# Fitting a nanobody to an FeS cluster biogenesis protein

The surface our nanobody covers has a helix on one side, strands bearing hydrophobic side chains beside it, and a loop carrying a tyrosine. It belongs to an FeS cluster biogenesis domain-containing protein from Halodesulfovibrio. Every structure and every effect on binding here is a model's prediction, not a measurement.

Target sequence: MFTVTKDARKSLDAHFEDRELASIRIYLAPGGCSGPNLALAMDEPNDDDTVLPADPYTFCINKELLDKTGALTVDIRYEGFVIESANPLGGGGGCSGCGGGCSS

Starting nanobody: QVQLQESGGGLVQAGGSLRLSCAASGNISSIYSMGWYRQAPGKEREFVAGIILSNTYDADSVKGRFTISRDNAKNTVYLQMNSLKPEDTAVYYCAALLFFEIERYWGQGTQVTVSS

Numbering runs sequentially along each chain, without an antibody scheme. All three binding loops, or CDRs, take part at the start. Tyr32 in CDR1 lies against the target's Ile76, Gly80 and Phe81, CDR2 spans the helix and the target's Tyr78, and Phe99 and Phe100 in CDR3 meet both helix and strands.

## Round 1

Problem: What do S29D, Y57F and F99V, one in each CDR, do to the starting design?

Solution: Predicted affinity falls sharply. In the starting design, Ser29 hydrogen-bonds to target Arg19, Tyr57 rests on target Arg77 and Tyr78, and Phe99 covers target Ser11, Leu12, His15 and Phe81. The variant cannot be placed reliably. Valine may be too small to replace that ring, though any of the three substitutions could contribute.

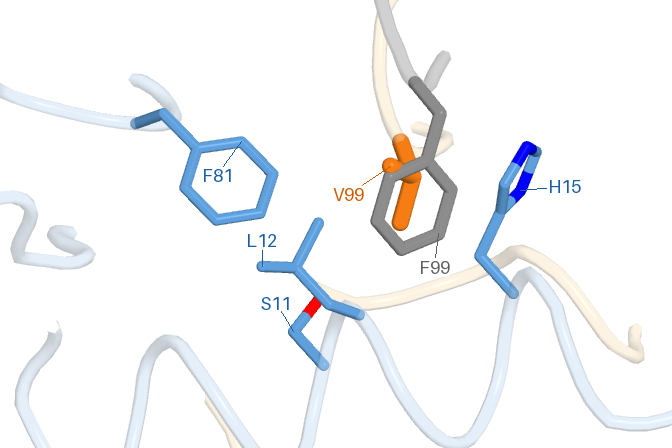
F99V beside target Ser11, Leu12, His15 and Phe81, with the old side chain gray, the new one orange and target residues blue. Dashes in these pictures mark polar contacts in a single prediction; the description keeps to bonds found in a majority of the models.

## Round 2

Problem: How do three smaller side chains, S29A, Y57G and L97V, fare?

Solution: The variant ranks lower, and its position is uncertain. Alanine lacks the hydroxyl that bonds to target Arg19, and glycine lacks the ring that meets target Arg77 and Tyr78. Those losses plausibly matter more than trimming CDR3's Leu97, which only grazes target Glu79 and Gly80.

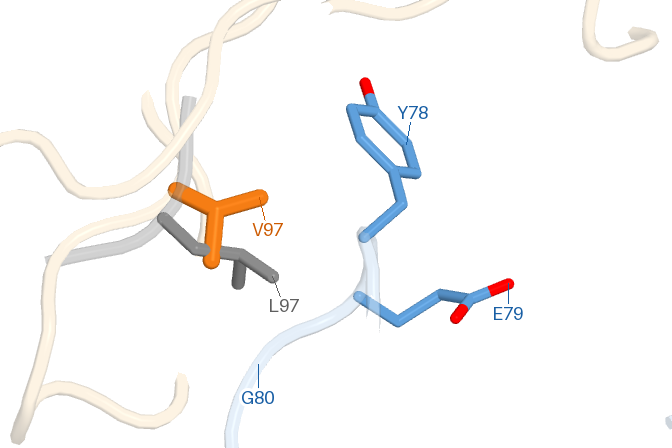
L97V beside target Tyr78, Glu79 and Gly80.

## Round 3

Problem: What follows from Y57S in CDR2 with L97S and F100V in CDR3?

Solution: Computed binding goes down steeply, and no dependable complex emerges. The binder's Phe100 normally sits among target Phe16, Ile24, Leu40, Ala41 and Met42. Valine probably leaves much of this hydrophobic patch uncovered, while the two serines remove further nonpolar surface.

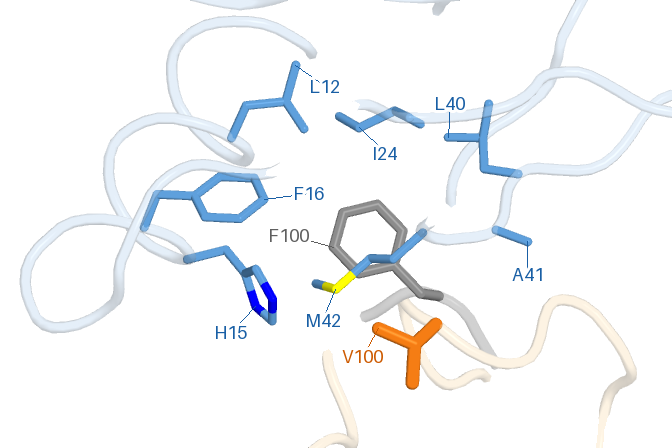
F100V among target Phe16, Ile24, Leu40, Met42 and their neighbours.

## Round 4

Problem: Where do S33N in CDR1 and F99Y and I102E in CDR3 leave us?

Solution: This design ranks higher and becomes the running best, carrying all three substitutions forward. Where Ser33 only brushes target Tyr78, the longer Asn33 hydrogen-bonds to its backbone. Tyr99 keeps a ring against target His15 and Phe81 and adds hydrogen bonds to the side chain and backbone of target Ser11. Glu102 settles against target Ala39, which isoleucine scarcely reaches, and Phe100 gains contact with target His15. Adding polar bonds while retaining aromatic packing probably helps, but no single substitution can claim the gain.

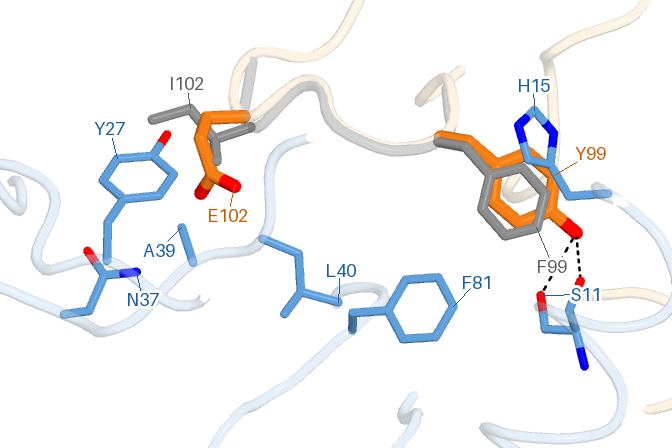
F99Y and I102E with target Ser11, His15, Tyr27, Ala39 and Phe81.

## Round 5

Problem: What happens when S30D, I52R and R104N rearrange the binder's charges?

Solution: Predicted affinity falls. Asp30 does form a salt bridge with target Arg19, and Arg52 hydrogen-bonds to target Ser11 while lying against Ile76 and Tyr78. However, Asn104 gives up arginine's bond to the backbone of target Glu79, Tyr32 leaves target Phe81 for the backbone of Arg77, and Leu53 leaves target Lys10. The losses apparently outweigh the gains.

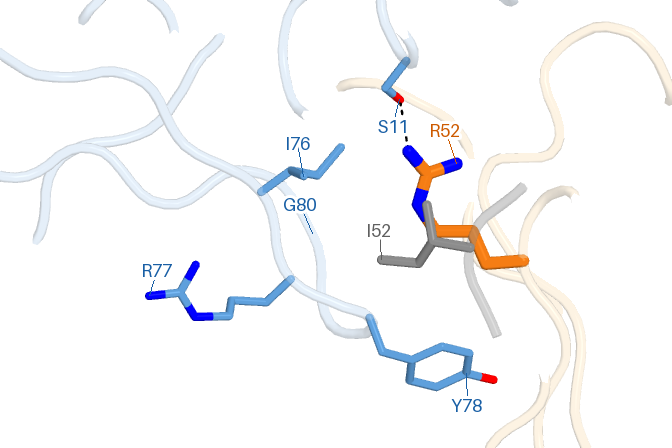
I52R near target Ser11, Ile76, Arg77 and Tyr78.

## Round 6

Problem: How does the running best respond to Y32W, L97I and F100R?

Solution: The result is a much poorer predicted binder, with no trustworthy placement. Arginine would bring a charge into the hydrophobic patch that Phe100 occupies. Tryptophan also lacks the hydroxyl of Tyr32, a residue that hydrogen-bonds to the backbone of target Phe81. Either change could be costly.

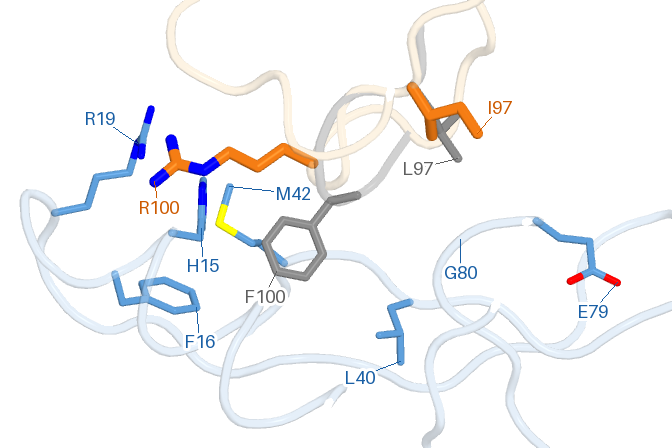
F100R and L97I, laid onto the earlier pose, with target Phe16, Leu40, Met42, Glu79 and Gly80.

## Round 7

Problem: What should we expect from S29G, S30L, N55T and Y99W?

Solution: The design ranks far lower, and its docking is unresolved. Ser29, Ser30 and Asn55 make only glancing contacts with the target, so suspicion falls on position 99. Tryptophan is bulkier than tyrosine and probably cannot reproduce its bonds to target Ser11.

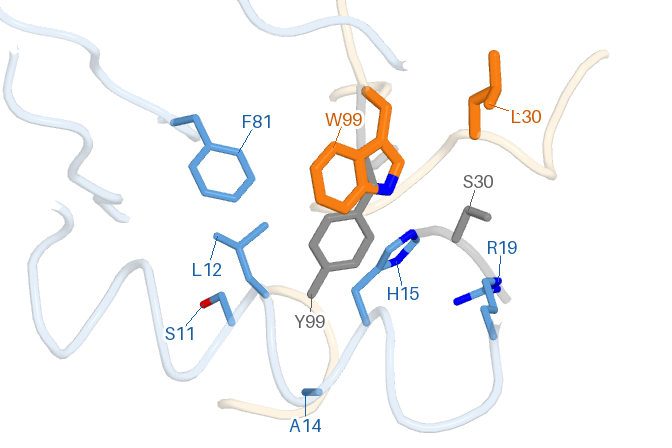
Y99W and S30L beside target Ser11, His15, Arg19 and Phe81.

## Round 8

Problem: Which way do Y32R, L53F, D58L and F100G move the prediction?

Solution: Computed binding goes far down, leaving no credible geometry. Glycine removes the whole ring from the target's hydrophobic patch, and arginine replaces the ring lying on target Ile76 and Phe81. Both seem likely causes, although Leu53's fit against target Lys10 and Ser11 may suffer too. The binder's Asp58 has no stable contact to lose.

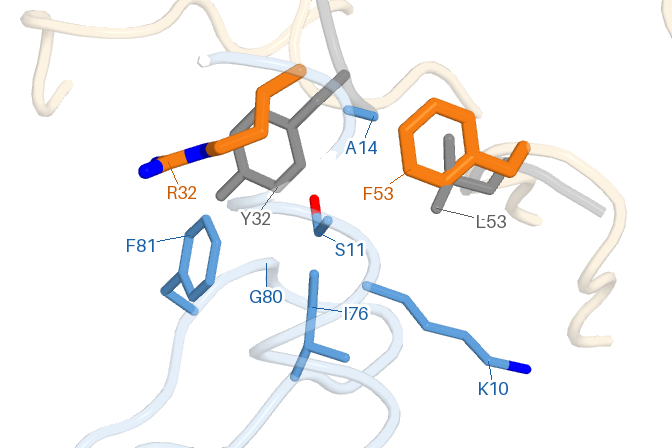
Y32R and L53F, laid onto the earlier pose, near target Lys10, Ser11, Ile76 and Phe81.

## Round 9

Problem: Suppose L53F and F100V accompany E102I, a return to the starting residue. What then?

Solution: Predicted affinity falls a long way, and the model cannot settle on an arrangement. As in round 3, valine probably underfills the space around target Leu40 and Met42. A new ring at binder position 53 does not rescue the design, and Glu102's contact with target Ala39 is also put at risk.

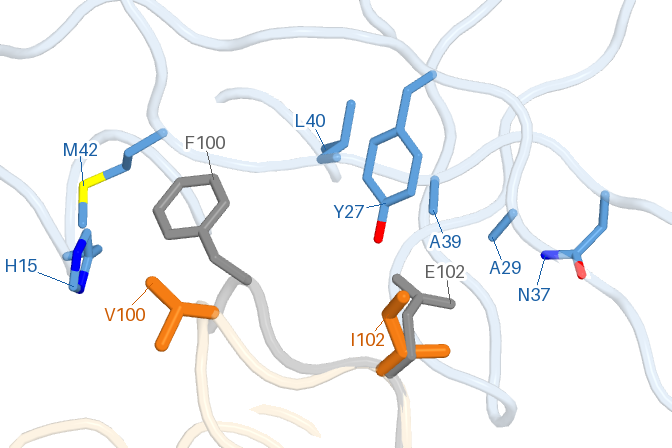
F100V and E102I, laid onto the earlier pose, with target His15, Tyr27, Ala39, Leu40 and Met42.

## Round 10

Problem: What comes of Y32I, L53I and Y99D?

Solution: They make a far poorer predicted binder whose contacts cannot be read reliably. Both binder tyrosines that lean on target Phe81 disappear together. Aspartate can accept hydrogen bonds, but it is short and charged, and so is an unlikely substitute for Tyr99's broad ring.

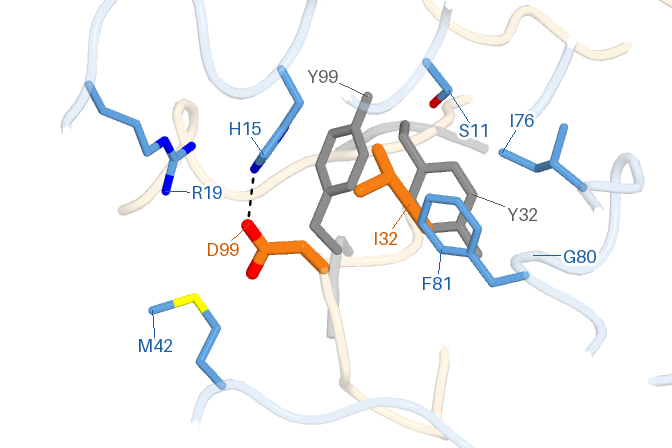
Y32I and Y99D with target Ser11, His15, Ile76 and Phe81.

## Round 11

Problem: How does Y32F combine with I52R and Y57D in CDR2?

Solution: The combination ranks much lower, and the binder shifts. Phe32 touches target Ile76 and Tyr78 but lacks tyrosine's hold on Phe81. Asp57 gives up the packing on target Arg77 and Tyr78, and Arg52 merely skims the surface. Leu53 also loses its packing on the target helix, and Tyr99 loses a bond to target Ser11. New contacts with the target's Tyr78 loop evidently fail to compensate.

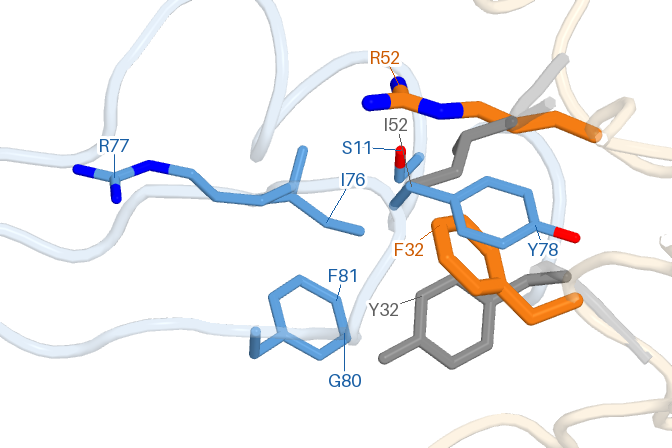
Y32F and I52R beside target Ser11, Ile76, Tyr78 and Phe81.

## Round 12

Problem: What is the effect of Y32V, I52W, Y57W and E102Y?

Solution: Computed binding goes down heavily, with no convincing fit. In the running best, binder positions 32, 52 and 57 all meet the target stretch from Ile76 to Phe81. Shrinking one and enlarging two may spoil that match, and Tyr102 may crowd target Ala39.

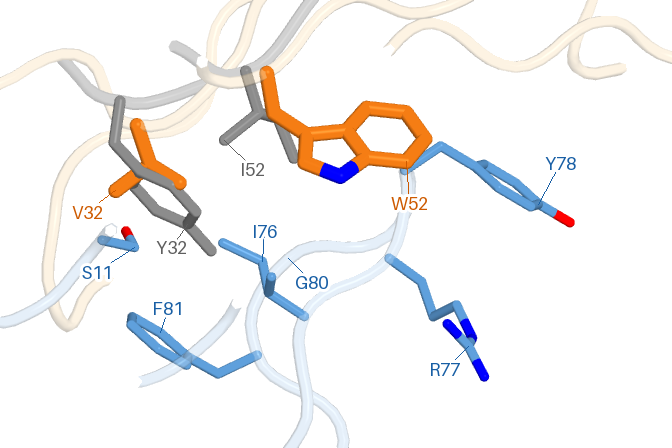
I52W and Y32V near target Ile76, Arg77, Tyr78 and Phe81.

## Round 13

Problem: What if I52R and R104N come with N55D and D58Y in CDR2?

Solution: This is a poorer predicted binder. Neither Asp55 nor Tyr58 holds a contact, and the rest resembles round 5: Arg52 bonds to target Ser11, Asn104 loses target Glu79, and Tyr32 moves from target Phe81 to the backbone of Arg77. The repetition suggests that Arg52 and Tyr32 are awkward neighbours over target Ile76.

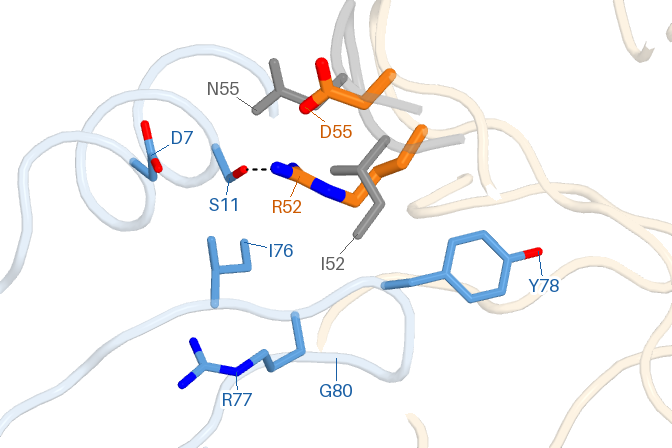
I52R and N55D with target Asp7, Ser11, Ile76 and Tyr78.

## Round 14

Problem: How do S30D, Y32L, I52R and R104N fare together?

Solution: Predicted affinity rises, and all four substitutions join the running best. Asp30 forms a salt bridge with target Arg19, Arg52 bonds to target Ser11, and both Leu32 and Arg52 lie against target Ile76. The backbones of binder Ser29 and Met34 gain bonds to target Arg19 and Tyr78, respectively, although some contacts with target Ser11, Arg77 and Glu79 go.

Only Y32L separates this design from that of round 5, so leucine makes the difference in this setting. Perhaps it covers Ile76 while leaving more room for Arg52.

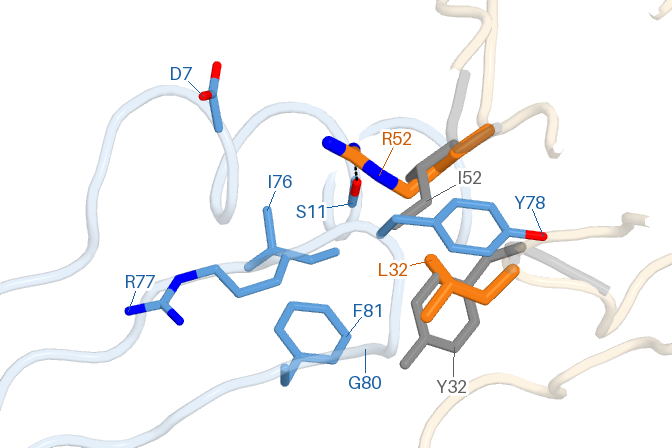
Y32L and I52R beside target Ser11, Ile76, Tyr78 and Phe81.

## Round 15

Problem: What do L32Y, L53Y and F100L do to the running best?

Solution: The variant ranks far lower and has no reliable orientation. It restores the pairing of Tyr32 with Arg52 and enlarges the side chain touching target Lys10. Leu100 remains hydrophobic but may not fill the space among target Leu12, Phe16, Ile24 and Met42 as a ring does.

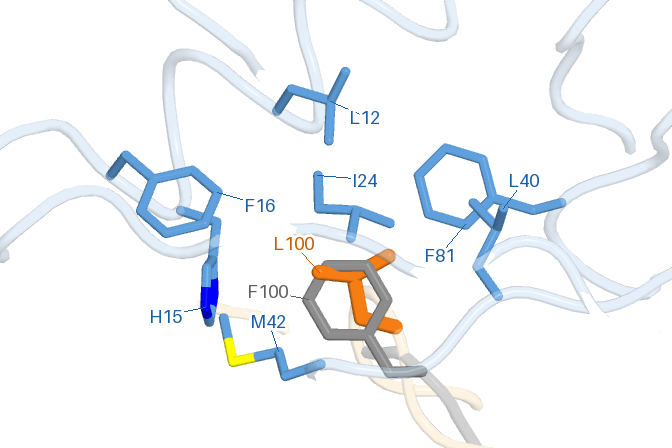
F100L among target Leu12, Phe16, Ile24, Leu40 and Met42.

## Round 16

Problem: Where do S54E, N55D and D58Y in CDR2 lead, along with N104P in CDR3?

Solution: Computed binding goes down. None of these positions touches the target consistently, before or after, so their own contacts do not explain it. The effect may be indirect: Arg52 trades its bond with target Ser11 for one to the backbone of Arg77, and Glu102 leaves target Ala39.

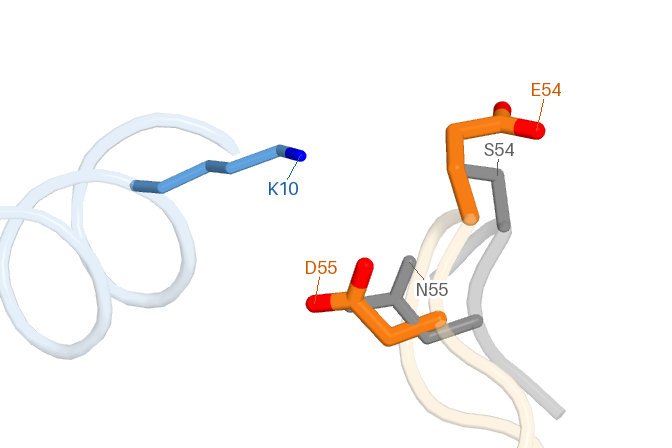
S54E and N55D with target Lys10.

## Round 17

Problem: What happens with G35N, I51L and the aromatic exchange Y99F and F100Y?

Solution: Predicted affinity falls steeply, and the complex is too uncertain to interpret. The exchange removes a hydroxyl suited to target Ser11 and introduces one at the hydrophobic patch, where it may lack a partner. Asn35 could also disturb the backbone bond that Gly35 makes to target Tyr78, which binder Ile51 only grazes.

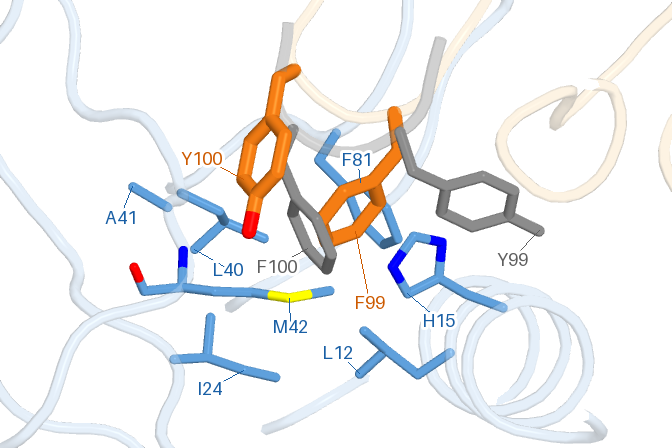
F100Y and Y99F with target Leu12, His15, Ile24, Met42 and Phe81.

## Round 18

Problem: How do S29A, S54D and N55D compare with the running best?

Solution: Computed binding is about level, and the substitutions are not kept. Binder position 29 now bonds to target Arg19 through its backbone, which alanine preserves. Positions 54 and 55 still make no lasting contact, consistent with the lack of change.

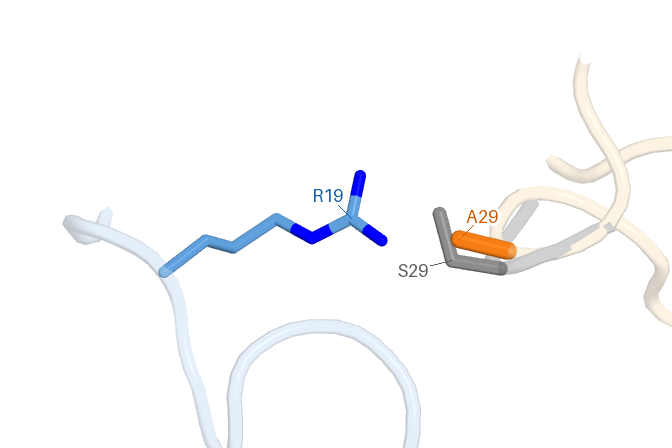
S29A beside target Arg19.

## What this target wants

The best design overall comes from round 14 and carries S30D, Y32L, S33N, I52R, F99Y, I102E and R104N. It ranks far higher than the start, although its predicted interface is only moderately confident.

Final nanobody: QVQLQESGGGLVQAGGSLRLSCAASGNISDILNMGWYRQAPGKEREFVAGIRLSNTYDADSVKGRFTISRDNAKNTVYLQMNSLKPEDTAVYYCAALLYFEEENYWGQGTQVTVSS

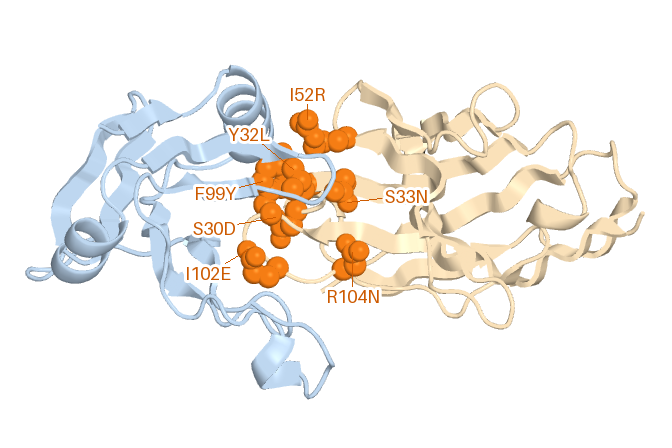
The whole final complex, with the target pale blue, the binder pale orange and side chains that differ from the start as orange spheres.

The predictions favor two aromatic anchors in CDR3: Phe100 in the hydrophobic patch around target Phe16, Ile24, Leu40 and Met42, and Tyr99 against target His15 and Phe81, with a hydrogen bond to the backbone of Ser11. Every design that replaces Phe100 ranks far lower, though each also carries other substitutions.

Around target Ile76, they favor leucine at binder position 32 when arginine occupies 52 and reaches target Ser11. Target Tyr78 is held by the rings of framework Phe47 and CDR2 Tyr57, by Asn33, and by the backbones of Met34 and Gly35. At the edge, the binder's acidic Asp30 complements target Arg19.

The predictions argue against small or charged residues at binder positions 57, 99 and 100, against moving the hydroxyl from 99 to 100, and against an aromatic residue at 32 beside Arg52. They also favor judging neighbours together, since the same salt bridge and hydrogen bond appear in both a lower-ranked and a higher-ranked design that differ by a single side chain.